# Designing a minibinder against a sarcosine oxidase gamma subunit family protein

The target was a sarcosine oxidase gamma subunit family protein from Alphaproteobacteria, or possibly one domain of it: MANPLSPLQNNRKTGRSGCSGTAGVTLEEISDFTLLQYAAWGATLPQVGGLAAAAASCEKAPQPGQGMLGDTVSLLRVEPLKWWLIAAPGTTVPPTDLAPQEGVILDMQDGRRWLRISGDRAETLLNHFLPLNLRSSAFPVGAVASTAFHHVGVTLWRDPDHFNLLIPRSSAQSLWELLSESARQYGLVENQRPLASHLARRTNNETAYVP

The starting design was a minibinder of 75 residues: MNDYSKYRVEVNGKVFDVILAFAESDSTYTVEKDEEDNKYYAFRLLPGNRIEVLVYDADTEEVEEVEVTKVKLLG

Predicted starting complex, target first:
């Protein structure tokens, strides 16, 4: 087991702790992404799903509990009437025209932080906190869950190399600290936020998005 | 305090044992697919220990809320 907690803990954590060899967990924050919610009314589900799929450049909208994962854009079915489109940093997603009677598109970017968790012990780490069977047979690549982490609603999905979490901004620092503190027993590499080259972009959190 | 509980829920003549979590800031859902009817059952725990069930029919692509006929807290 690794040494006691790193004395360098702060609100922007980077580095290695808890191991002398290969780290069991890598914890990384992705900044400057796009997150759009496509919400349908009951009768408009196929139309809104089709528009969301087109926006994500996928053949069809995913079923509940699933996502369509692309290289830069993924579409997640987070609730029976809602999809979340998530786009990597630097990817532009033009607004979709959606009539009010069809549904609502909301820009969710400012309200969420995106964490990626990987490594041989990532599954074990997440099961300290989440009530899901996260083995690949039960939670394969493309699986999506809306679940709770210490009373905080989070969205979890698996891609080929990572578990991904979207966490409410107000809770993100606390949940990072819980994850990192628990992960040190397995060896941890963390990068809580890429800095410097993107500082000016971060100050433009106020972006005009639909609706 | 426990962030989740196990429930046995009866809907549409079917029985589901599901783990449900309550979150103060956002909705959570447990989704179960029934291969026999090709439907996805989404369960949400509401205040007052009520359970909402939305059913997505993969054949018709429709969602409806269905009434829970029986609930038992398993732990």
């Amino acid at each position: 087991m690794a040494n006691p907690l790193s004395p360098l803990q702060n609100n922007r954590k980077t580095g290695r702790s808890g191991c002398s060899g290969t780290a069991g967990v890598t914890l990384e924050e992705i900044s400057d992404f796009t997150l759009l919610q496509y919400a349908a009314w009951g009768a408009t589900l196929p139309q809104v799903g089709g528009l969301a799929a087109a926006a994500a450049s996928c053949e069809k909208a995913p079923q509940p509990g699933q996502g369509m994962l692309g290289d830069t854009v993924s579409l997640l079915r987070v609730e029976p009437l809602k999809w979340w489109l998530i786009a990597a940093p630097g990817t532009t997603v033009p607004p979709t025209d959606l009539a009010p009677q069809e549904g609502v598109i909301l820009d969710m970017q400012d309200g969420r932080r995106w964490l990626r968790i990987s490594g041989d012990r990532a599954e074990t780490l997440l099961n300290h906190f989440l009530p899901l069977n996260l083995r690949s047979s039960a939670f394969p690549v493309g699986a999506v869950a809306s679940t709770a982490f210490h009373h905080v609603g989070v969205t979890l999905w698996r891609d080929p190399d990572h578990f991904n979490l979207l966490i409410p901004r107000s809770s993100a620092q606390s949940l990072w600290e819980l994850l990192s503190e628990s992960a040190r027993q397995y060896g941890l590499v963390e990068n809580q936020r890429p800095l410097a080259s993107h500082l000016a972009r971060r100050t433009n959190n106020e972006t005009a998005y639909v609706p | 305090m426990n962030d989740y509980s196990k429930y046995r829920v009866e809907v549409n003549g079917k029985v589901f044992d599901v783990i449900l979590a309550f979150a103060e800031s956002d909705s959570t859902y447990t989704v179960e697919k029934d291969e026999e009817d090709n439907k996805y059952y989404a369960f949400r725990l509401l205040p007052g220990n009520r359970i909402e069930v939305l059913v997505y029919d993969a054949d018709t692509e429709e969602v409806e809320e269905v009434e829970v006929t029986k609930v038992k807290l398993l732990g």

The binder lay across the target's S146–A148 strand, with the loop residues P131, H150 and H151 and the charged R112 nearby. Binder loops covered this area, while binder strands met a second patch around target L45, Q63, P64, P80 and L81. All structures and effects on binding described here were computed, not measured. Each round began from the best design so far, and its mutations were carried forward only if it ranked higher.

1. S27P and Y29W were made together, and the design ranked higher, so both were kept. In this binder loop, W29 preserved the tyrosine's packing against target E79 and P80 and its backbone hydrogen bond with S146, and added a hydrogen bond to E79. Proline, like the serine before it, only grazed the target, though it may have stiffened the loop. The round did not separate their contributions.

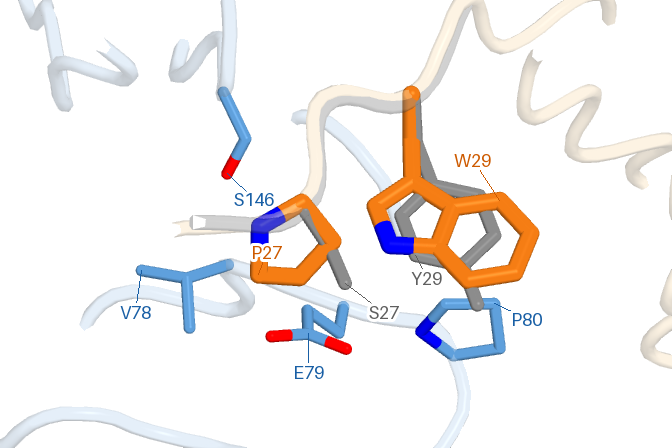
S27P and Y29W near target V78, E79, P80 and S146, with old side chains in gray, new ones in orange and target residues in blue. In every panel, a dashed line is a polar contact in that particular model; the discussion ignores those that don't recur across predictions.

2. With Y4L and V63K, the design ranked far lower. The binder's loop residue Y4 had hydrogen-bonded to the backbone of target F129 and A148, and its strand residue V63 had rested on target P80 and L81. The mutant could not be placed reliably on the target. Losing the aromatic ring or putting a charge against a nonpolar patch could each have been responsible.

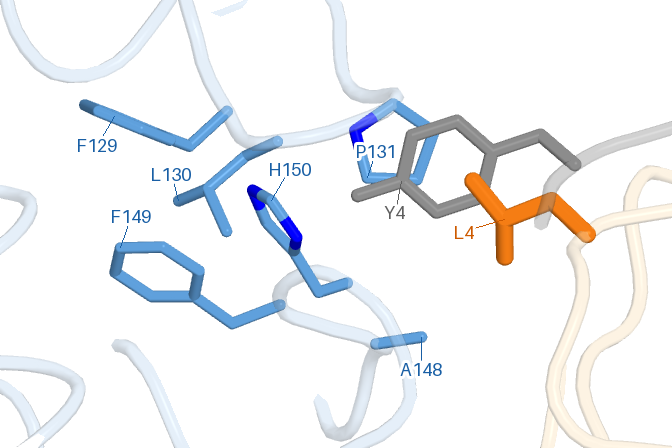
Y4L beside target F129, L130, P131 and A148.

3. T28S ranked far lower. The binder's threonine had fitted against target S146, T147 and A148, whereas serine only brushed S146 and T147, and neighboring binder W29 lost its contact with target P80. Serine keeps the hydroxyl but lacks the methyl group, which probably helped seat the loop on the target strand.

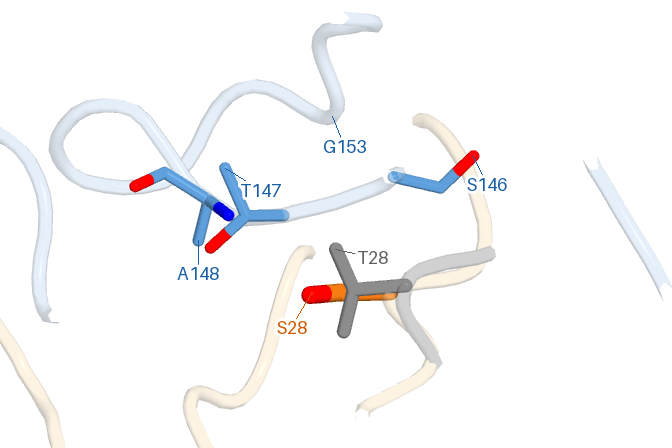
T28S beside target S146, T147, A148 and G153.

4. The pair D3Y and A23W gave a far lower rank. Locally little changed: binder position 3 still lay against target H150 and H151, and position 23 remained at the fringe. However, binder E24 and W29 lost their backbone hydrogen bonds with target H151 and S146, respectively, suggesting that one or both larger side chains displaced the loop.

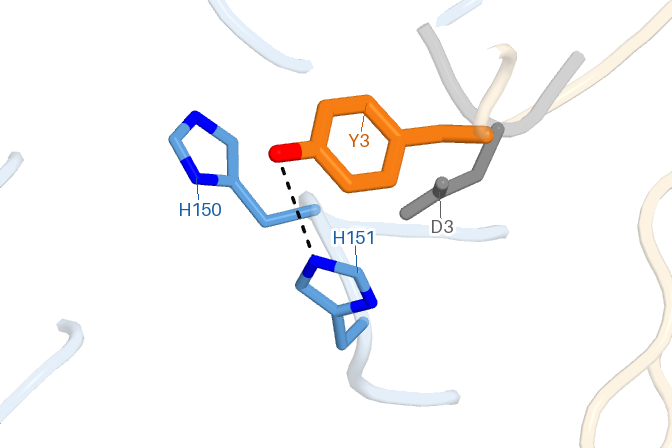
D3Y beside target H150 and H151.

5. F22Y left the rank about the same. Either ring in this binder loop made only glancing contact with target H151. A hydrogen bond appeared between binder S25 and the backbone of target G153, without evident benefit.

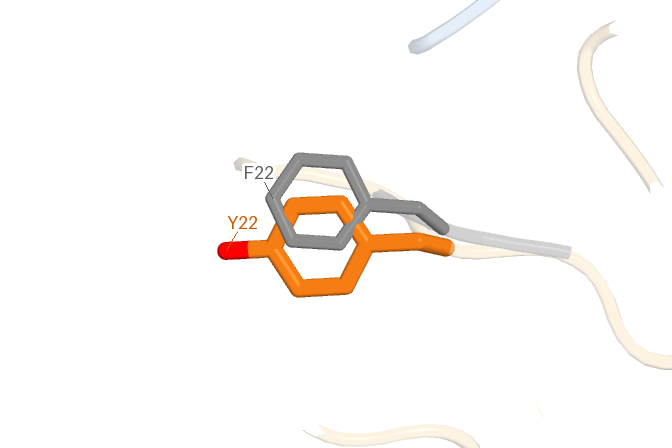
F22Y, with no target residue near enough to be drawn.

6. After T28H, the design ranked far lower. Histidine hydrogen-bonded to the backbone of target T147 but gave up threonine's packing against S146 and A148. Binder E24 also lost its backbone bond with target H151, and binder W29 its contact with target P80. Together with the serine result, this suggested a space closely matched to a small, branched side chain.

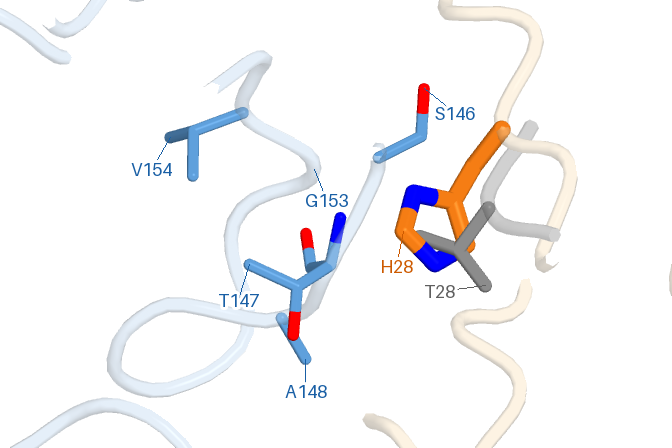
T28H near target S146, T147, A148, G153 and V154.

7. E61N ranked lower. On this binder strand, glutamate had scarcely reached target L45 and P46, while asparagine settled against P46. Elsewhere, binder W29 lost its hydrogen bond to target E79, and binder D3 its contact with target H150. Those distant losses may have mattered, since the local contacts did not explain the drop.

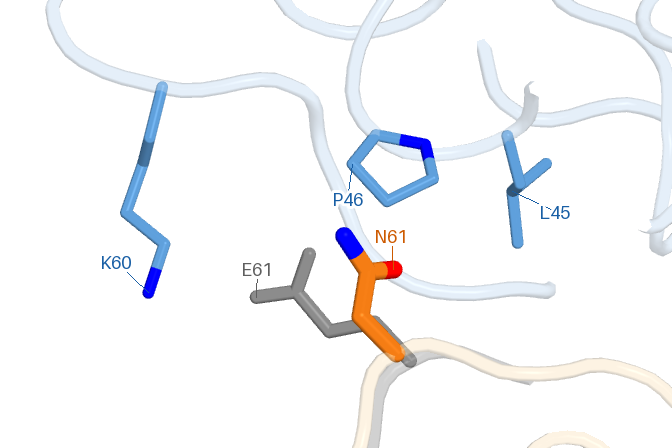
E61N near target L45, P46 and K60.

8. L54Y ranked far higher and was carried forward with P27 and W29. From its binder strand, leucine had reached target P80, but tyrosine covered both P80 and L81. Nearby contacts shifted too: binder Y40 gained a hydrogen bond to target Q66, binder A42 left target P80, and binder V63 exchanged target P80 for G42. Aromatic faces pack well against proline rings, so a better fit over this target loop was a likely cause.

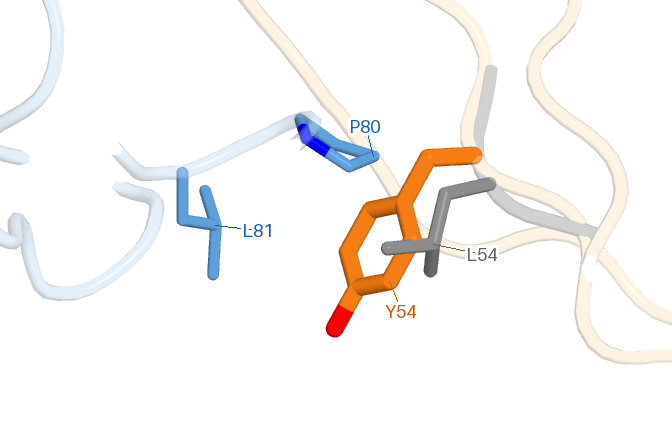
L54Y beside target P80 and L81.

9. Y56D made little difference to the rank. The tyrosine, on the same binder strand as Y54, had lain against target L45, Q63, P64 and R77. Aspartate kept the P64 contact and formed a salt bridge with R77, while the backbone of binder A58 gained a hydrogen bond to target Q63. These polar interactions apparently offset the lost packing.

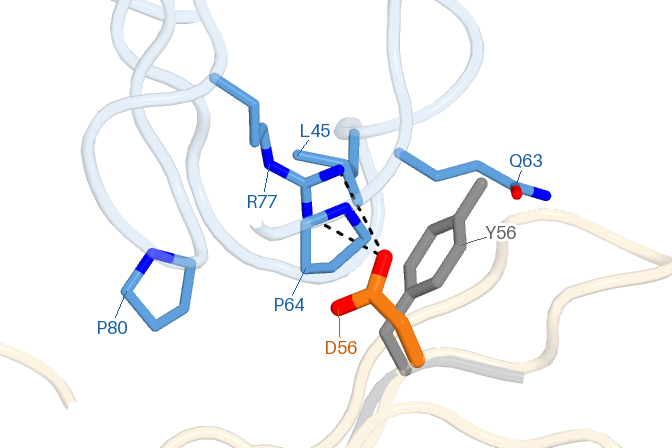
Y56D among target L45, Q63, P64 and R77.

10. Combining F22L with S25T produced a design that ranked about level with the best design so far. Binder position 22 had no lasting contact with the target before or after. At position 25, serine's hydrogen bond to the backbone of target G153 gave way to threonine's packing against target P168, seemingly an even exchange.

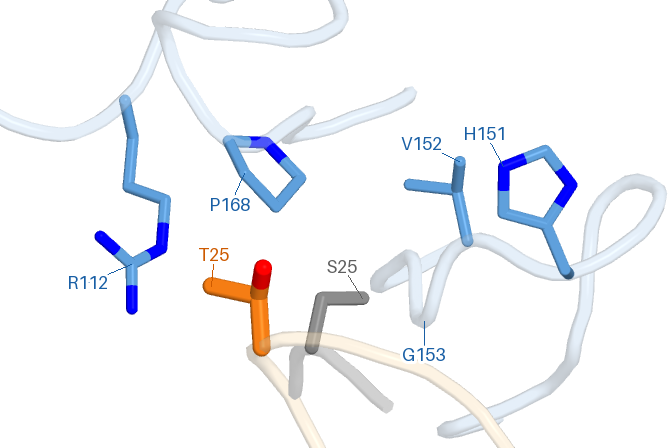
S25T near target R112, H151, G153 and P168.

11. Y4W and D26E together left the rank essentially unchanged. Tryptophan lost tyrosine's hydrogen bonds to the backbone of target F129 and A148, but spread over F129 and L130 as well as P131. Glutamate, although longer than aspartate, preserved the salt bridge with target R112 and the contact with G153.

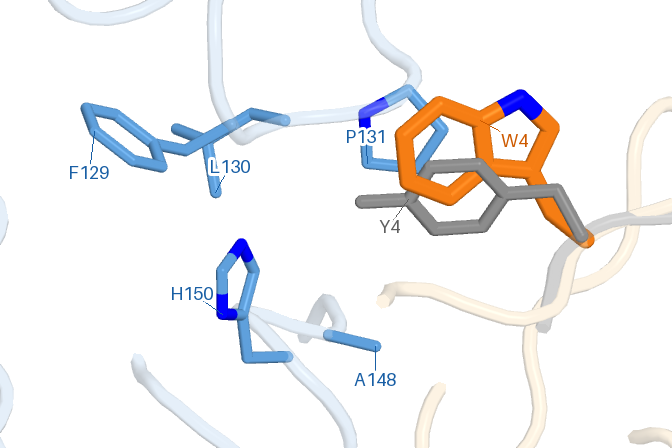
Y4W near target F129, L130, P131 and A148.

12. With M1E and V63I, the rank stayed about where it was. At the binder's N terminus, glutamate gave up methionine's contact with target H150. Isoleucine kept valine's contacts with target G42, L45 and L81 and added P80, so this nonpolar patch appeared to accommodate a slightly larger hydrophobic residue.

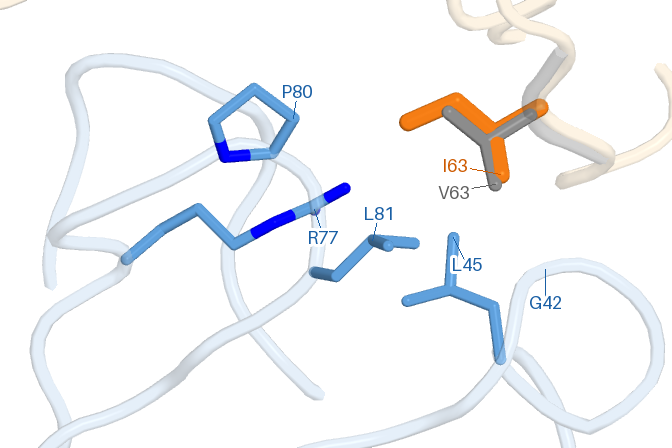
V63I among target G42, L45, P80 and L81.

13. Y56Q ranked about the same as the best design so far. Glutamine retained only target P64 from tyrosine's packing partners, but hydrogen-bonded to target R77, and the backbone of binder A58 again bonded to target Q63. As with aspartate, a polar link to the arginine seemed able to stand in for the ring, even without a negative charge.

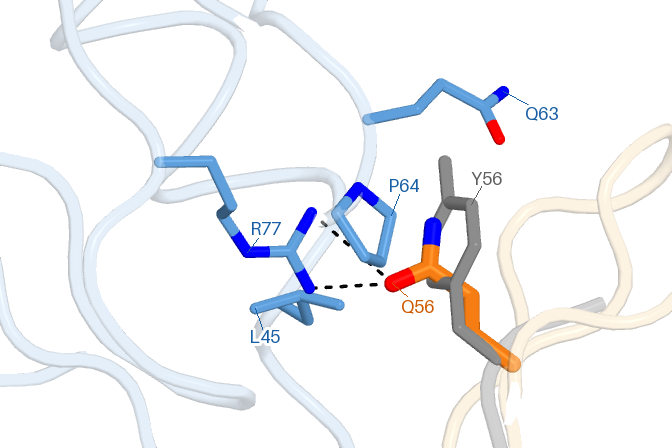
Y56Q beside target L45, Q63, P64 and R77.

14. Y4W, this time alone, brought no real change in rank. Tryptophan again traded the hydrogen bonds to the target backbone for broader packing across target F129, L130 and P131. This made it unlikely that D26E had masked a substantial effect in round 11.

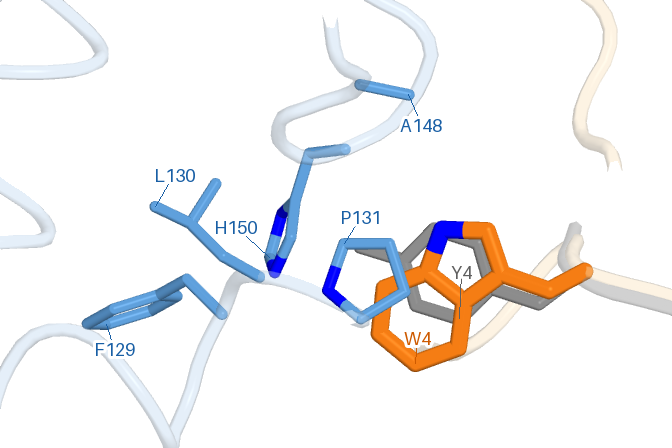
Y4W with target F129, L130, P131, A148 and H150.

15. Y4F also ranked about level. Lacking the hydroxyl, phenylalanine could not hydrogen-bond to target F129 and A148, but it rested against P131 and A148. All three aromatic residues thus served similarly at binder position 4, suggesting that the ring mattered more than its hydrogen bonds.

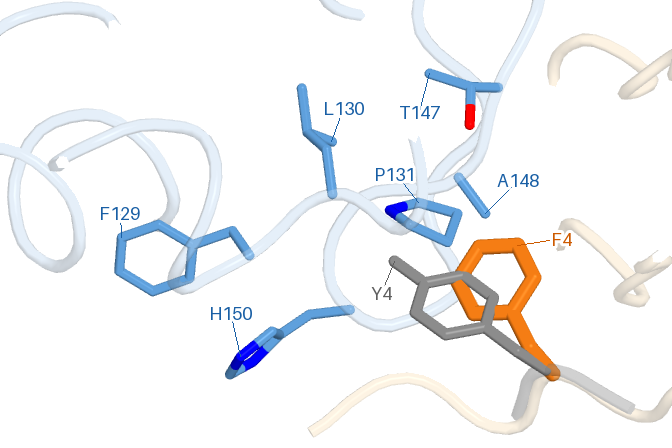
Y4F near target F129, P131, T147 and A148.

16. M1I and N2K, made together, did not appreciably move the rank. Isoleucine lost methionine's contact with target H150, while lysine just reached target H151 from a position that had lacked a stable contact. Binder D3 also gained packing against that histidine. The binder's first two residues appeared to contribute little.

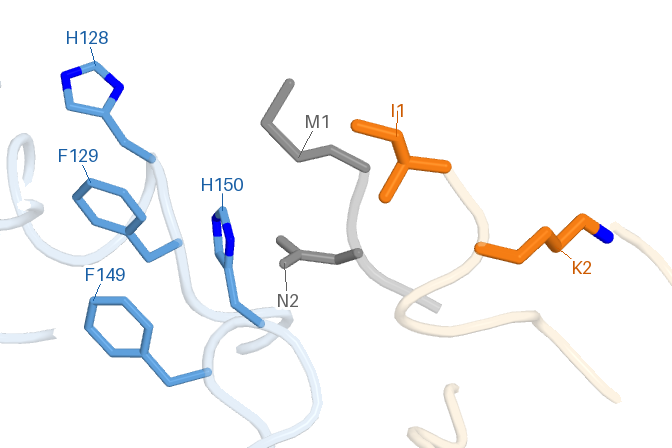
M1I and N2K near target H128, F129, F149 and H150.

17. W29F ranked lower. Phenylalanine retained the packing against target E79 and P80 and the backbone bond with S146, but without an indole NH it lost the hydrogen bond to E79. Binder Y54 also lost contact with target L81. The result supported a role for tryptophan itself, probably through that hydrogen bond and the positioning of nearby side chains.

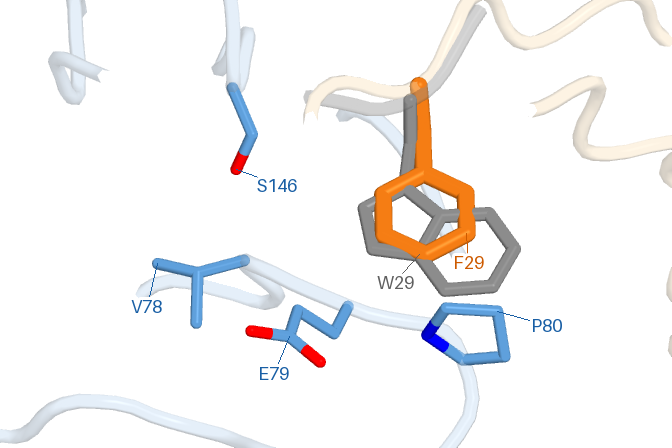
W29F beside target V78, E79, P80 and S146.

The best design overall came from round 8 and carried S27P, Y29W and L54Y. It ranked far higher than the starting design, and its interface was predicted with confidence.

Its sequence was: MNDYSKYRVEVNGKVFDVILAFAESDPTWTVEKDEEDNKYYAFRLLPGNRIEVYVYDADTEEVEEVEVTKVKLLG

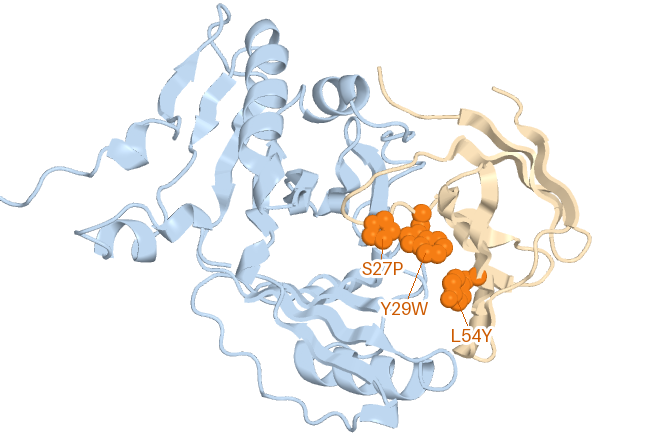
The final complex, with the target in pale blue, the binder in pale orange and side chains that differ from the start as orange spheres.

The predictions favored a binder that fitted closely along the target's S146–A148 strand and covered its E79–L81 segment with aromatic rings. Three binder positions stood out. Position 28 called for threonine, whose compact branch lay against the strand. Position 29 did best with tryptophan, which combined packing on target P80 with a hydrogen bond to E79. Position 54 strongly favored tyrosine over leucine, spanning target P80 and L81. Binder P27 was retained, but its own contribution was never isolated.

Other binder positions allowed more choice. Position 4 accepted tyrosine, tryptophan or phenylalanine against target P131, and position 56 accepted either a ring or a polar partner for target R77. In paired mutations, either acidic residue served at 26 opposite target R112, as did valine or isoleucine at 63. The mutations tried at 1, 2, 22 and 25 had little effect.

The predictions disfavored serine or histidine at binder position 28, phenylalanine at 29 and asparagine at 61, along with the pairs Y4L with V63K and D3Y with A23W. A new contact was not enough to improve predicted binding when the contacts of binder T28 and W29 were disturbed.